Antibody Fv design against a Paenibacillus NIPSNAP domain-containing protein

The target is a NIPSNAP domain-containing protein from Paenibacillus, possibly a single domain of it: MNKVFVEYRIDGEAREDYLQFMQSMGEGARFELYEGTDQPNLFVELWSGLDKEGYLRLKEERLNEETGPWAKLNGMVSGGKDKVHIWHFQKVR

The starting Fv, with VH and VL each numbered sequentially: VH: QVQLVQSGAEVKKPGASVKVSCKASGYTFTKSNINWVRQAPGQGLEWIGWILINLDITKYNEKFKGRVTMTRDTSISTAYMELSRLRSDDTAVYYCATRDLDEGSVLEYWGQGTLVTVSS VL: DIQMTQSPSSLSASVGDRVTITCKASQNGLSYVAWFQQKPGKAPKALIYSDDKLQSGVPSRFSGSGSGTDFTLTISSLQPEDFATYYCQQSDLGRRTFGQGTKLEIK

Folding the sequences together gives this model.
Amino acid sequence: MNKVFVEYRIDGEAREDYLQFMQSMGEGARFELYEGTDQPNLFVELWSGLDKEGYLRLKEERLNEETGPWAKLNGMVSGGKDKVHIWHFQKVR
Amino acid sequence: QVQLVQSGAEVKKPGASVKVSCKASGYTFTKSNINWVRQAPGQGLEWIGWILINLDITKYNEKFKGRVTMTRDTSISTAYMELSRLRSDDTAVYYCATRDLDEGSVLEYWGQGTLVTVSS
Amino acid sequence: DIQMTQSPSSLSASVGDRVTITCKASQNGLSYVAWFQQKPGKAPKALIYSDDKLQSGVPSRFSGSGSGTDFTLTISSLQPEDFATYYCQQSDLGRRTFGQGTKLEIK
Repeated sequence: MNKVFVEYRIDGEAREDYLQFMQSMGEGARFELYEGTDQPNLFVELWSGLDKEGYLRLKEERLNEETGPWAKLNGMVSGGKDKVHIWHFQKVR
Repeated sequence: QVQLVQSGAEVKKPGASVKVSCKASGYTFTKSNINWVRQAPGQGLEWIGWILINLDITKYNEKFKGRVTMTRDTSISTAYMELSRLRSDDTAVYYCATRDLDEGSVLEYWGQGTLVTVSS
Repeated sequence: DIQMTQSPSSLSASVGDRVTITCKASQNGLSYVAWFQQKPGKAPKALIYSDDKLQSGVPSRFSGSGSGTDFTLTISSLQPEDFATYYCQQSDLGRRTFGQGTKLEIK
């Protein structure tokens, strides 16, 4: 069972817009959204069931700043899309 | 009670444009994502796109990109879908739909549908 | 793009029958599957969300199941009011895709 983690910090002024965006974009999506308990506006998306092809599709869509709603999300990220960290992990235990 | 009321039926010639309206009531319009879905006679459902009302962010089905524009007017709680360069195979019932703000991921509330007929 | 293929395209069944409708995605989607019912001349009505969760007000004879690329809607005991067309739907990175539909006729 593989997981994809997407991690970024949202500008404080964009927090409400970000949460509304994720309510819409996360509609029906196979991820859970977490916020740091001691780190406000640090968010982690946890995607389940993605193989390598699905991970690469997700990564390409998320980092394509020229088009689509994900480019708008990246504008809310502190430090921009270069600070959107995306990793594909394999379960070891 | 959530209600979506659409504009009336339209008859258009090929090459024209149509703009369908969807007036929302019974919930906070700016918290919603309005989806547009069409159904050709005797055919299945086809998603056209959505608009996130508060942020004015849109996502379109690639099949319609370049011909569809989704907008909204928050002062009258109304969303719009405009389809240009109409063809006979654009004849369909066009629906707007949204979900309950506090519920899952499903399109729970649908407008009554708007028949658009494209004929020469 | 994910395509959703439903089987069968149509079927006839008797009141009281157990009916299953399947939906197959062309690849693993990034989203859960929903199911809709549509009666002639009416807008679709949501039945199932998040693969297997029953929408409020929907009779318990409806159930959803499946994972990966294979999903199923089951009606455990068909009633006369269940005569309709059924659609599966999946989102993939904000893009919604419907199956082509399954028309259920009652004998």

All structures and binding effects described here come from computation rather than measurement.

The first trial, VL L30Y, leaves the Fv about as likely to bind, by the model. The CDR-L1 leucine rests against target W47 and L50, and its backbone pairs with that of target R30. Tyrosine keeps the pairing and the L50 contact, leaves W47 to VL L93, and reaches the target helix at G54 and R57, hydrogen bonding to the G54 backbone. The longer reach brings no net benefit, and the starting Fv remains the template.

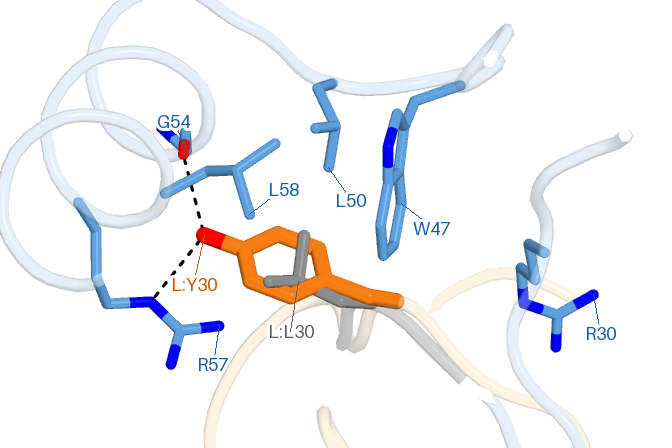
VL L30Y with target R30, W47, L50, G54 and R57, the old side chain in gray, the new one in orange and the target residues in blue. Each close-up shows one of several predicted models, with close polar atoms joined by dashes; a bond that most other predictions lack is treated as absent in the text.

With VL N28D+R96M, the modelled likelihood of binding hardly moves. Position 28 in CDR-L1 only grazes target G49 and R57, as either asparagine or aspartate. In CDR-L3, R96 forms a salt bridge with target E27, whereas methionine finds no lasting partner. That bridge seems dispensable, perhaps because VH R99 also pairs with E27. Neither substitution is kept.

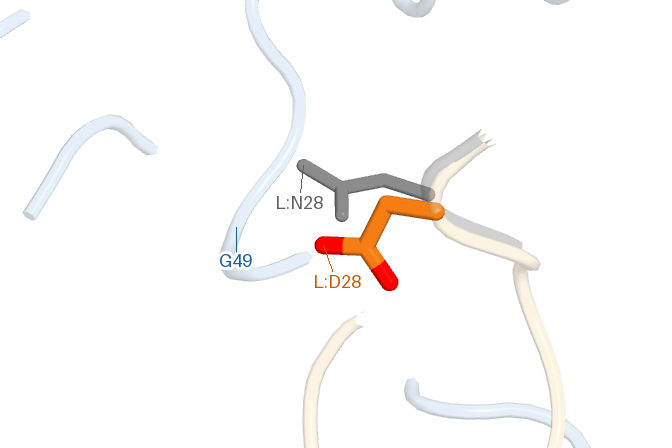
VL N28D beside target G49.

VH L52S is far less likely to bind, according to the model. This CDR-H2 leucine lies against F21 and S24 on a target helix, and with serine the Fv can no longer be placed reliably. A small polar side chain presumably cannot cover the phenylalanine as leucine does. Since the substitution comes alone, the loss can be assigned to this position, and L52 stays.

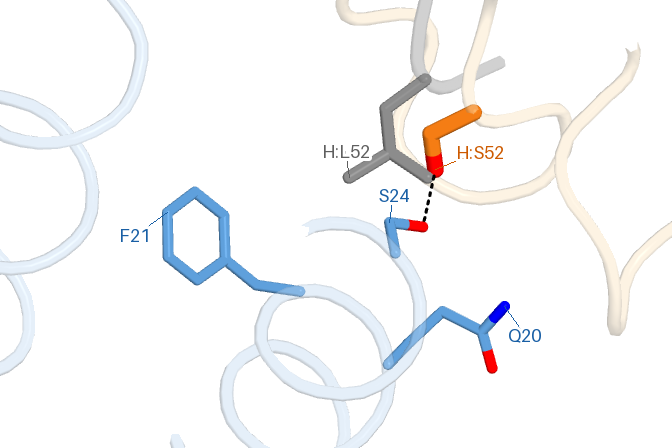
VH L52S with target Q20, F21 and S24.

Next comes VH I57L+VL L30A, which the model finds about as likely to bind as the template. Leucine at VH 57, in CDR-H2, fits against the same target F21, P69 and K72 as isoleucine. Alanine at VL 30 retains the backbone pairing with target R30 and still touches target W47 and L50, while VL L93 also moves onto W47. Side-chain size seems to matter little at VL 30, plausibly because the main chain does the holding. The template is unchanged.

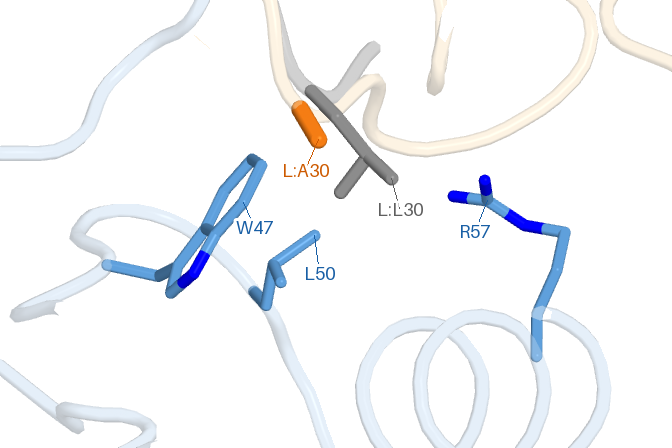
VL L30A with target W47, L50 and R57.

VH I57M+VL N28E makes predicted binding far less likely. The template's isoleucine sits among target F21, P69 and K72 and its asparagine skims target G49 and R57, but the variant yields no trustworthy complex to compare. Flexible, unbranched methionine may fill the site poorly, or glutamate may disturb CDR-L1. Leucine and aspartate are tolerated at these respective positions, so the contacts do not explain so large a drop. The pair is discarded.

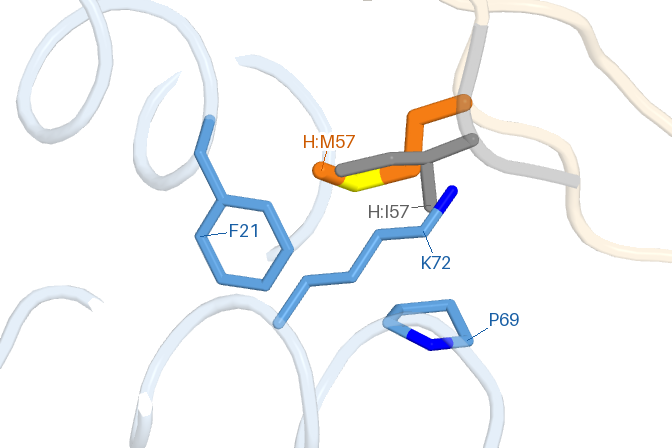
VH I57M with target F21, P69 and K72.

For VH I57E+VL Y32W, the model says binding is less likely. Glutamate makes a salt bridge with target K72 but gives up the nonpolar contacts with F21 and P69. In CDR-L1, tryptophan covers target G28, A29 and R30 as tyrosine does, yet the backbone hydrogen bond to G28 disappears. Either loss could be responsible, and new contacts from VH L55 to target K72 and VH R99 to target Q23 do not compensate. The template stands.

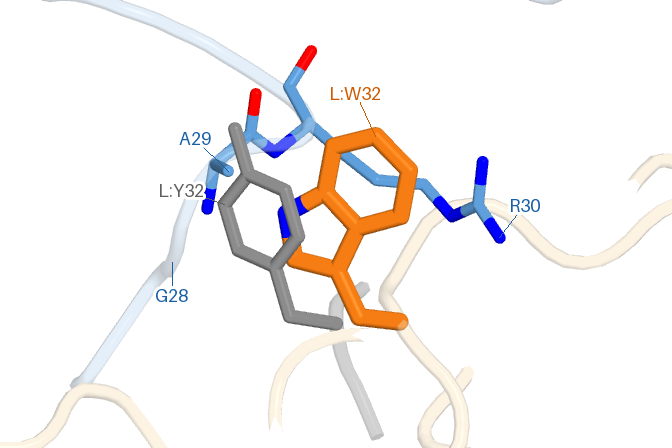
VL Y32W against target G28, A29 and R30.

VH R99Y+V106T, both in CDR-H3, gives an Fv that is more likely to bind, by the model. Tyrosine gives up the arginine's salt bridge with target E27, but still leans on that residue and hydrogen bonds to the backbone of target S24. Threonine, similar in shape to valine but bearing a hydroxyl, turns a glancing contact with E27 into a hydrogen bond. VH L101 also settles against target S24. Neutral hydrogen-bond donors appear to suit this spot, though the credit cannot be divided. Both substitutions enter the template.

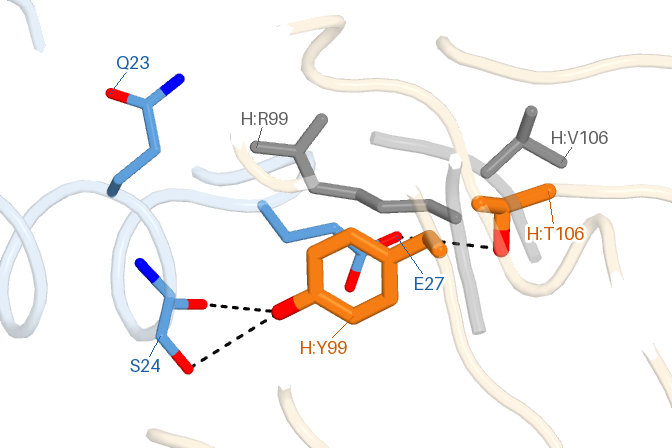
VH R99Y+V106T with target Q23, S24 and E27.

VH D102Y+VL R96H lowers the computed likelihood of binding. The CDR-H3 aspartate only brushes target Q23, and tyrosine there makes no persistent contact. Histidine replaces the VL R96 salt bridge to target E27 with a hydrogen bond and packing. The clearer losses are elsewhere: VH L52 and Y99 let go of target S24, and VH K59 loses a salt bridge to target E65. VH may be sitting less well, though which substitution shifts it is unclear. Neither is carried forward.

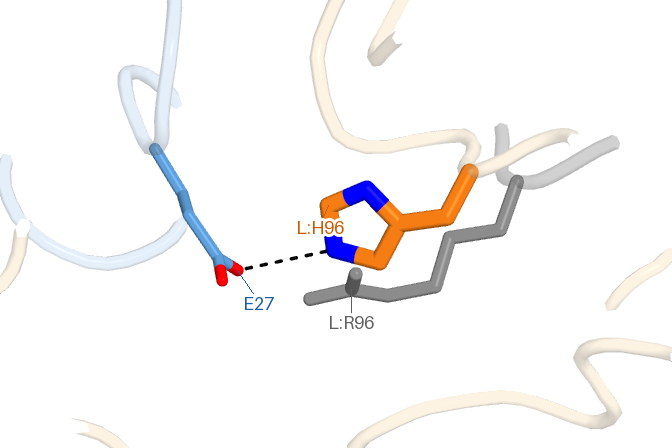
VL R96H beside target E27.

After VL S91R+D92K in CDR-L3, the Fv is far less likely to bind, by the model. In the template, S91 is at the edge of target E27 and D92 forms a salt bridge with target R57. The variant has no dependable docked structure, so any reason is an inference. Lysine would put a positive charge opposite R57, which already has VL R95 nearby, and arginine may be too bulky for the serine's place. The template keeps both original residues.

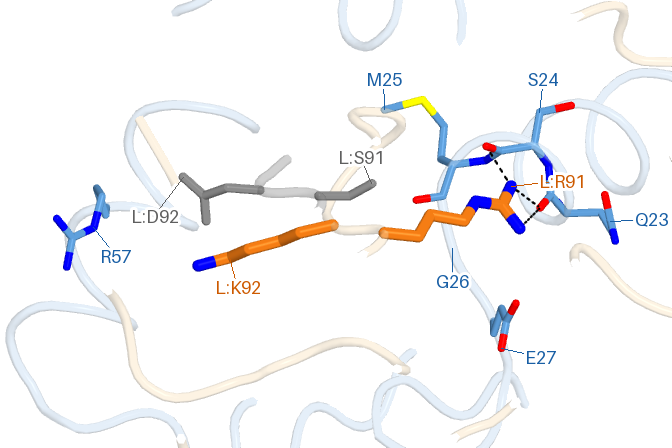
VL S91R+D92K with target Q23 through E27 and R57.

The model rates VH N54G+VL L30Y as more likely to bind. In CDR-H2, glycine gives up the asparagine's hydrogen bond and most of its contact with target Q20. The tyrosine behaves as before, pairing with the target R30 backbone, reaching target L50, G54 and R57, and hydrogen bonding to the G54 backbone. Because L30Y alone makes no difference in the starting Fv, the glycine may be the helpful part, perhaps by easing the loop's turn, but it is not tested alone. This pair joins the template.

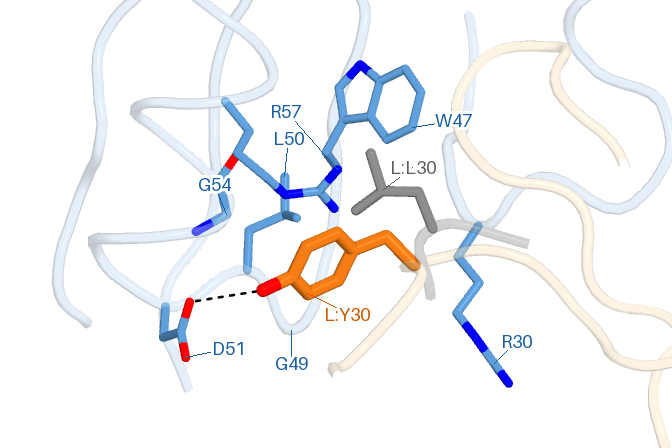
VL L30Y with target R30, W47, L50, G54 and R57.

VH Y99R+VL Y30L restores two starting residues, and the Fv is about as likely to bind in the model. Arginine regains its salt bridge with target E27 and hydrogen bonds to the backbone of target Q23. Leucine loses the hydrogen bond to target G54 and the contact with R57, but lies against target L50, G54 and L58 and keeps the R30 backbone pairing. That the tyrosines can go together suggests VH T106 and G54 hold much of the earlier gains, unless the two reversions offset each other. The template retains its tyrosines.

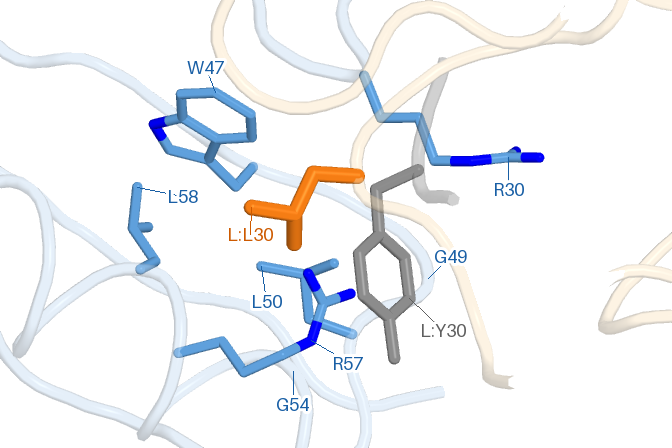
VL Y30L with target R30, L50, G54, R57 and L58.

VL R96M, now on its own, is more likely to bind, by the model. As before, the salt bridge with target E27 goes and methionine makes no stable contact. Elsewhere, framework residue VL D1 pairs with target R57 and the VL L93 backbone hydrogen bonds to target W70, while VH N33 and L101 lose contacts with target S24 and VH K59 its bridge to target E61. These exchanges do not readily explain the gain. The earlier neutral result involves N28D and a different template, so the benefit may depend on context. M96 goes into the template.

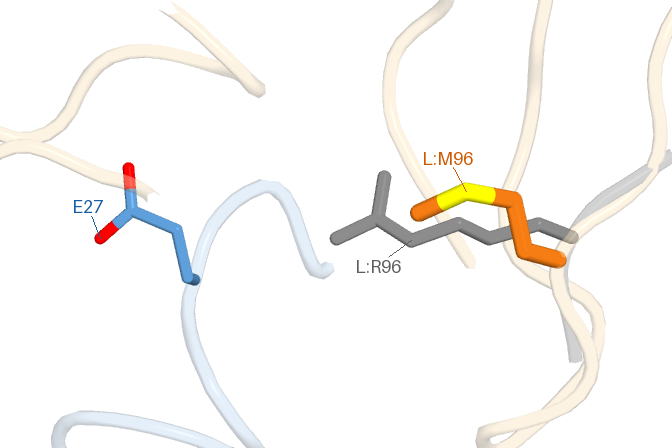
VL R96M near target E27.

With VH Y99H+VL Y32M, predicted binding becomes more likely. Histidine stays against target E27 and adds a hydrogen bond that tyrosine does not make. Methionine loses touch with target A29 but still lies along G28 and R30 and, unlike tryptophan, preserves the backbone bond to G28. VH N33 and L101 regain target S24, and VH D102 hydrogen bonds to target Q23. The slimmer side chains may let the Fv settle more closely, though neither can be credited separately. Both are adopted into the template.

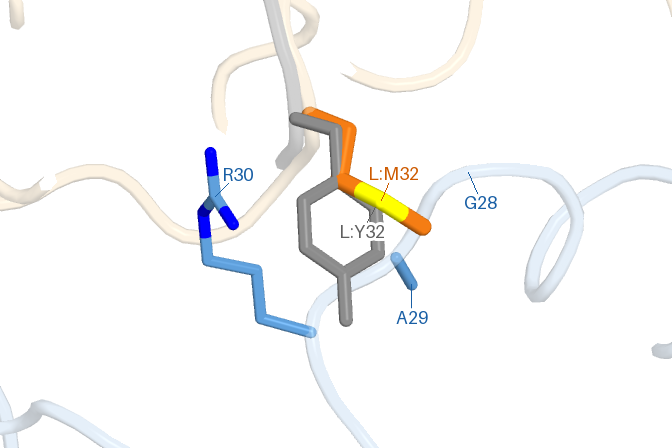
VL Y32M along target G28, A29 and R30.

VH W50L+VL S31D is less likely to bind, as the model sees it. The CDR-H2 tryptophan spans target M25 and P69, whereas leucine scarcely reaches M25, which VH L52 now contacts. Aspartate in CDR-L1 keeps the backbone bond to target R30 and touches A29, but brings a negative charge to the loop bearing target E27. VH H99 comes away from E27, and VH D102 loses its bond to target Q23. Lost aromatic surface and the added charge are both plausible causes, and the template stays as it is.

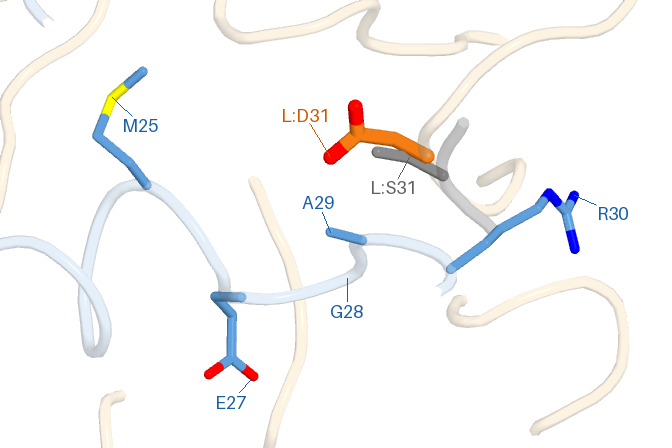
VL S31D with target M25 and E27 through R30.

VH I57L+VL D51T leaves the Fv far less likely to bind, by the model. Leucine again keeps the contacts with target F21, P69 and K72. Threonine in CDR-L2 cannot replace the aspartate's salt bridge to target R30 and loses touch with the target. The backbone bond to R30 passes from VL S31 to VL G29, VL L93 loses its bond to target W70, and VH L55 leaves target Q20. Since I57L is tolerated in an earlier pair, D51T is the likelier cause, suggesting that this bridge holds R30 in position. Neither substitution is retained.

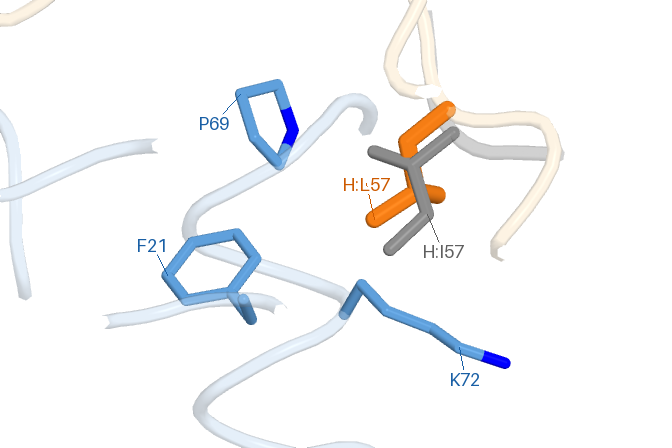
VH I57L with target F21, P69 and K72.

The best design is therefore the template carrying VH N54G+R99H+V106T and VL L30Y+Y32M+R96M. By the model it is far more likely to bind than the starting Fv, and its interface is predicted with confidence.

Its sequence is: VH: QVQLVQSGAEVKKPGASVKVSCKASGYTFTKSNINWVRQAPGQGLEWIGWILIGLDITKYNEKFKGRVTMTRDTSISTAYMELSRLRSDDTAVYYCATHDLDEGSTLEYWGQGTLVTVSS VL: DIQMTQSPSSLSASVGDRVTITCKASQNGYSMVAWFQQKPGKAPKALIYSDDKLQSGVPSRFSGSGSGTDFTLTISSLQPEDFATYYCQQSDLGRMTFGQGTKLEIK

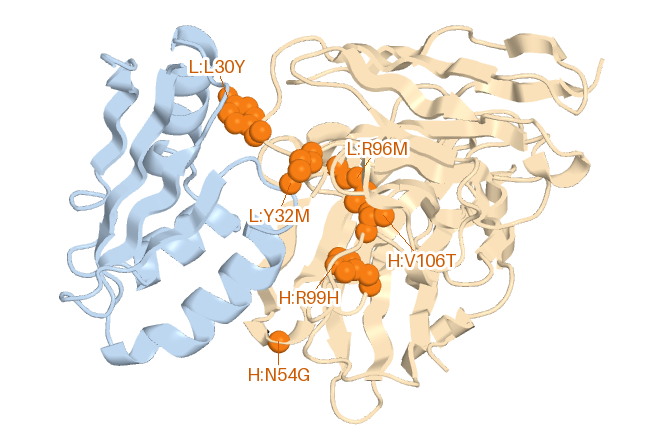
The whole final complex, with the target in pale blue, the Fv in pale orange and the side chains that differ from the start as orange spheres.

The predictions favor a binder that covers target F21, M25 and P69 with substantial nonpolar side chains from CDR-H2: leucine at VH 52, tryptophan at VH 50, and isoleucine or leucine at VH 57. The evidence is cleanest for L52, since the others change only in pairs. They also favor acidic partners for the target's arginines, VL D51 for R30 and VL D92 for R57, while VH K59 and VL R95 meet target E61.

Along the target loop from G28 to R30, the favored designs keep their CDR-L1 backbone hydrogen bonds, with tyrosine or methionine at VL 32 and considerable freedom at VL 30. Target E27 appears to need no salt bridge: the best design has histidine at VH 99 hydrogen bonding to it, with threonine at VH 106 and methionine at VL 96. Glycine serves at VH 54 despite making little contact. The predictions argue against small or charged replacements in the CDR-H2 nonpolar patch, against removing or reversing the charges facing target R30 and R57, and, more tentatively, against tryptophan at VL 32 or aspartate at VL 31.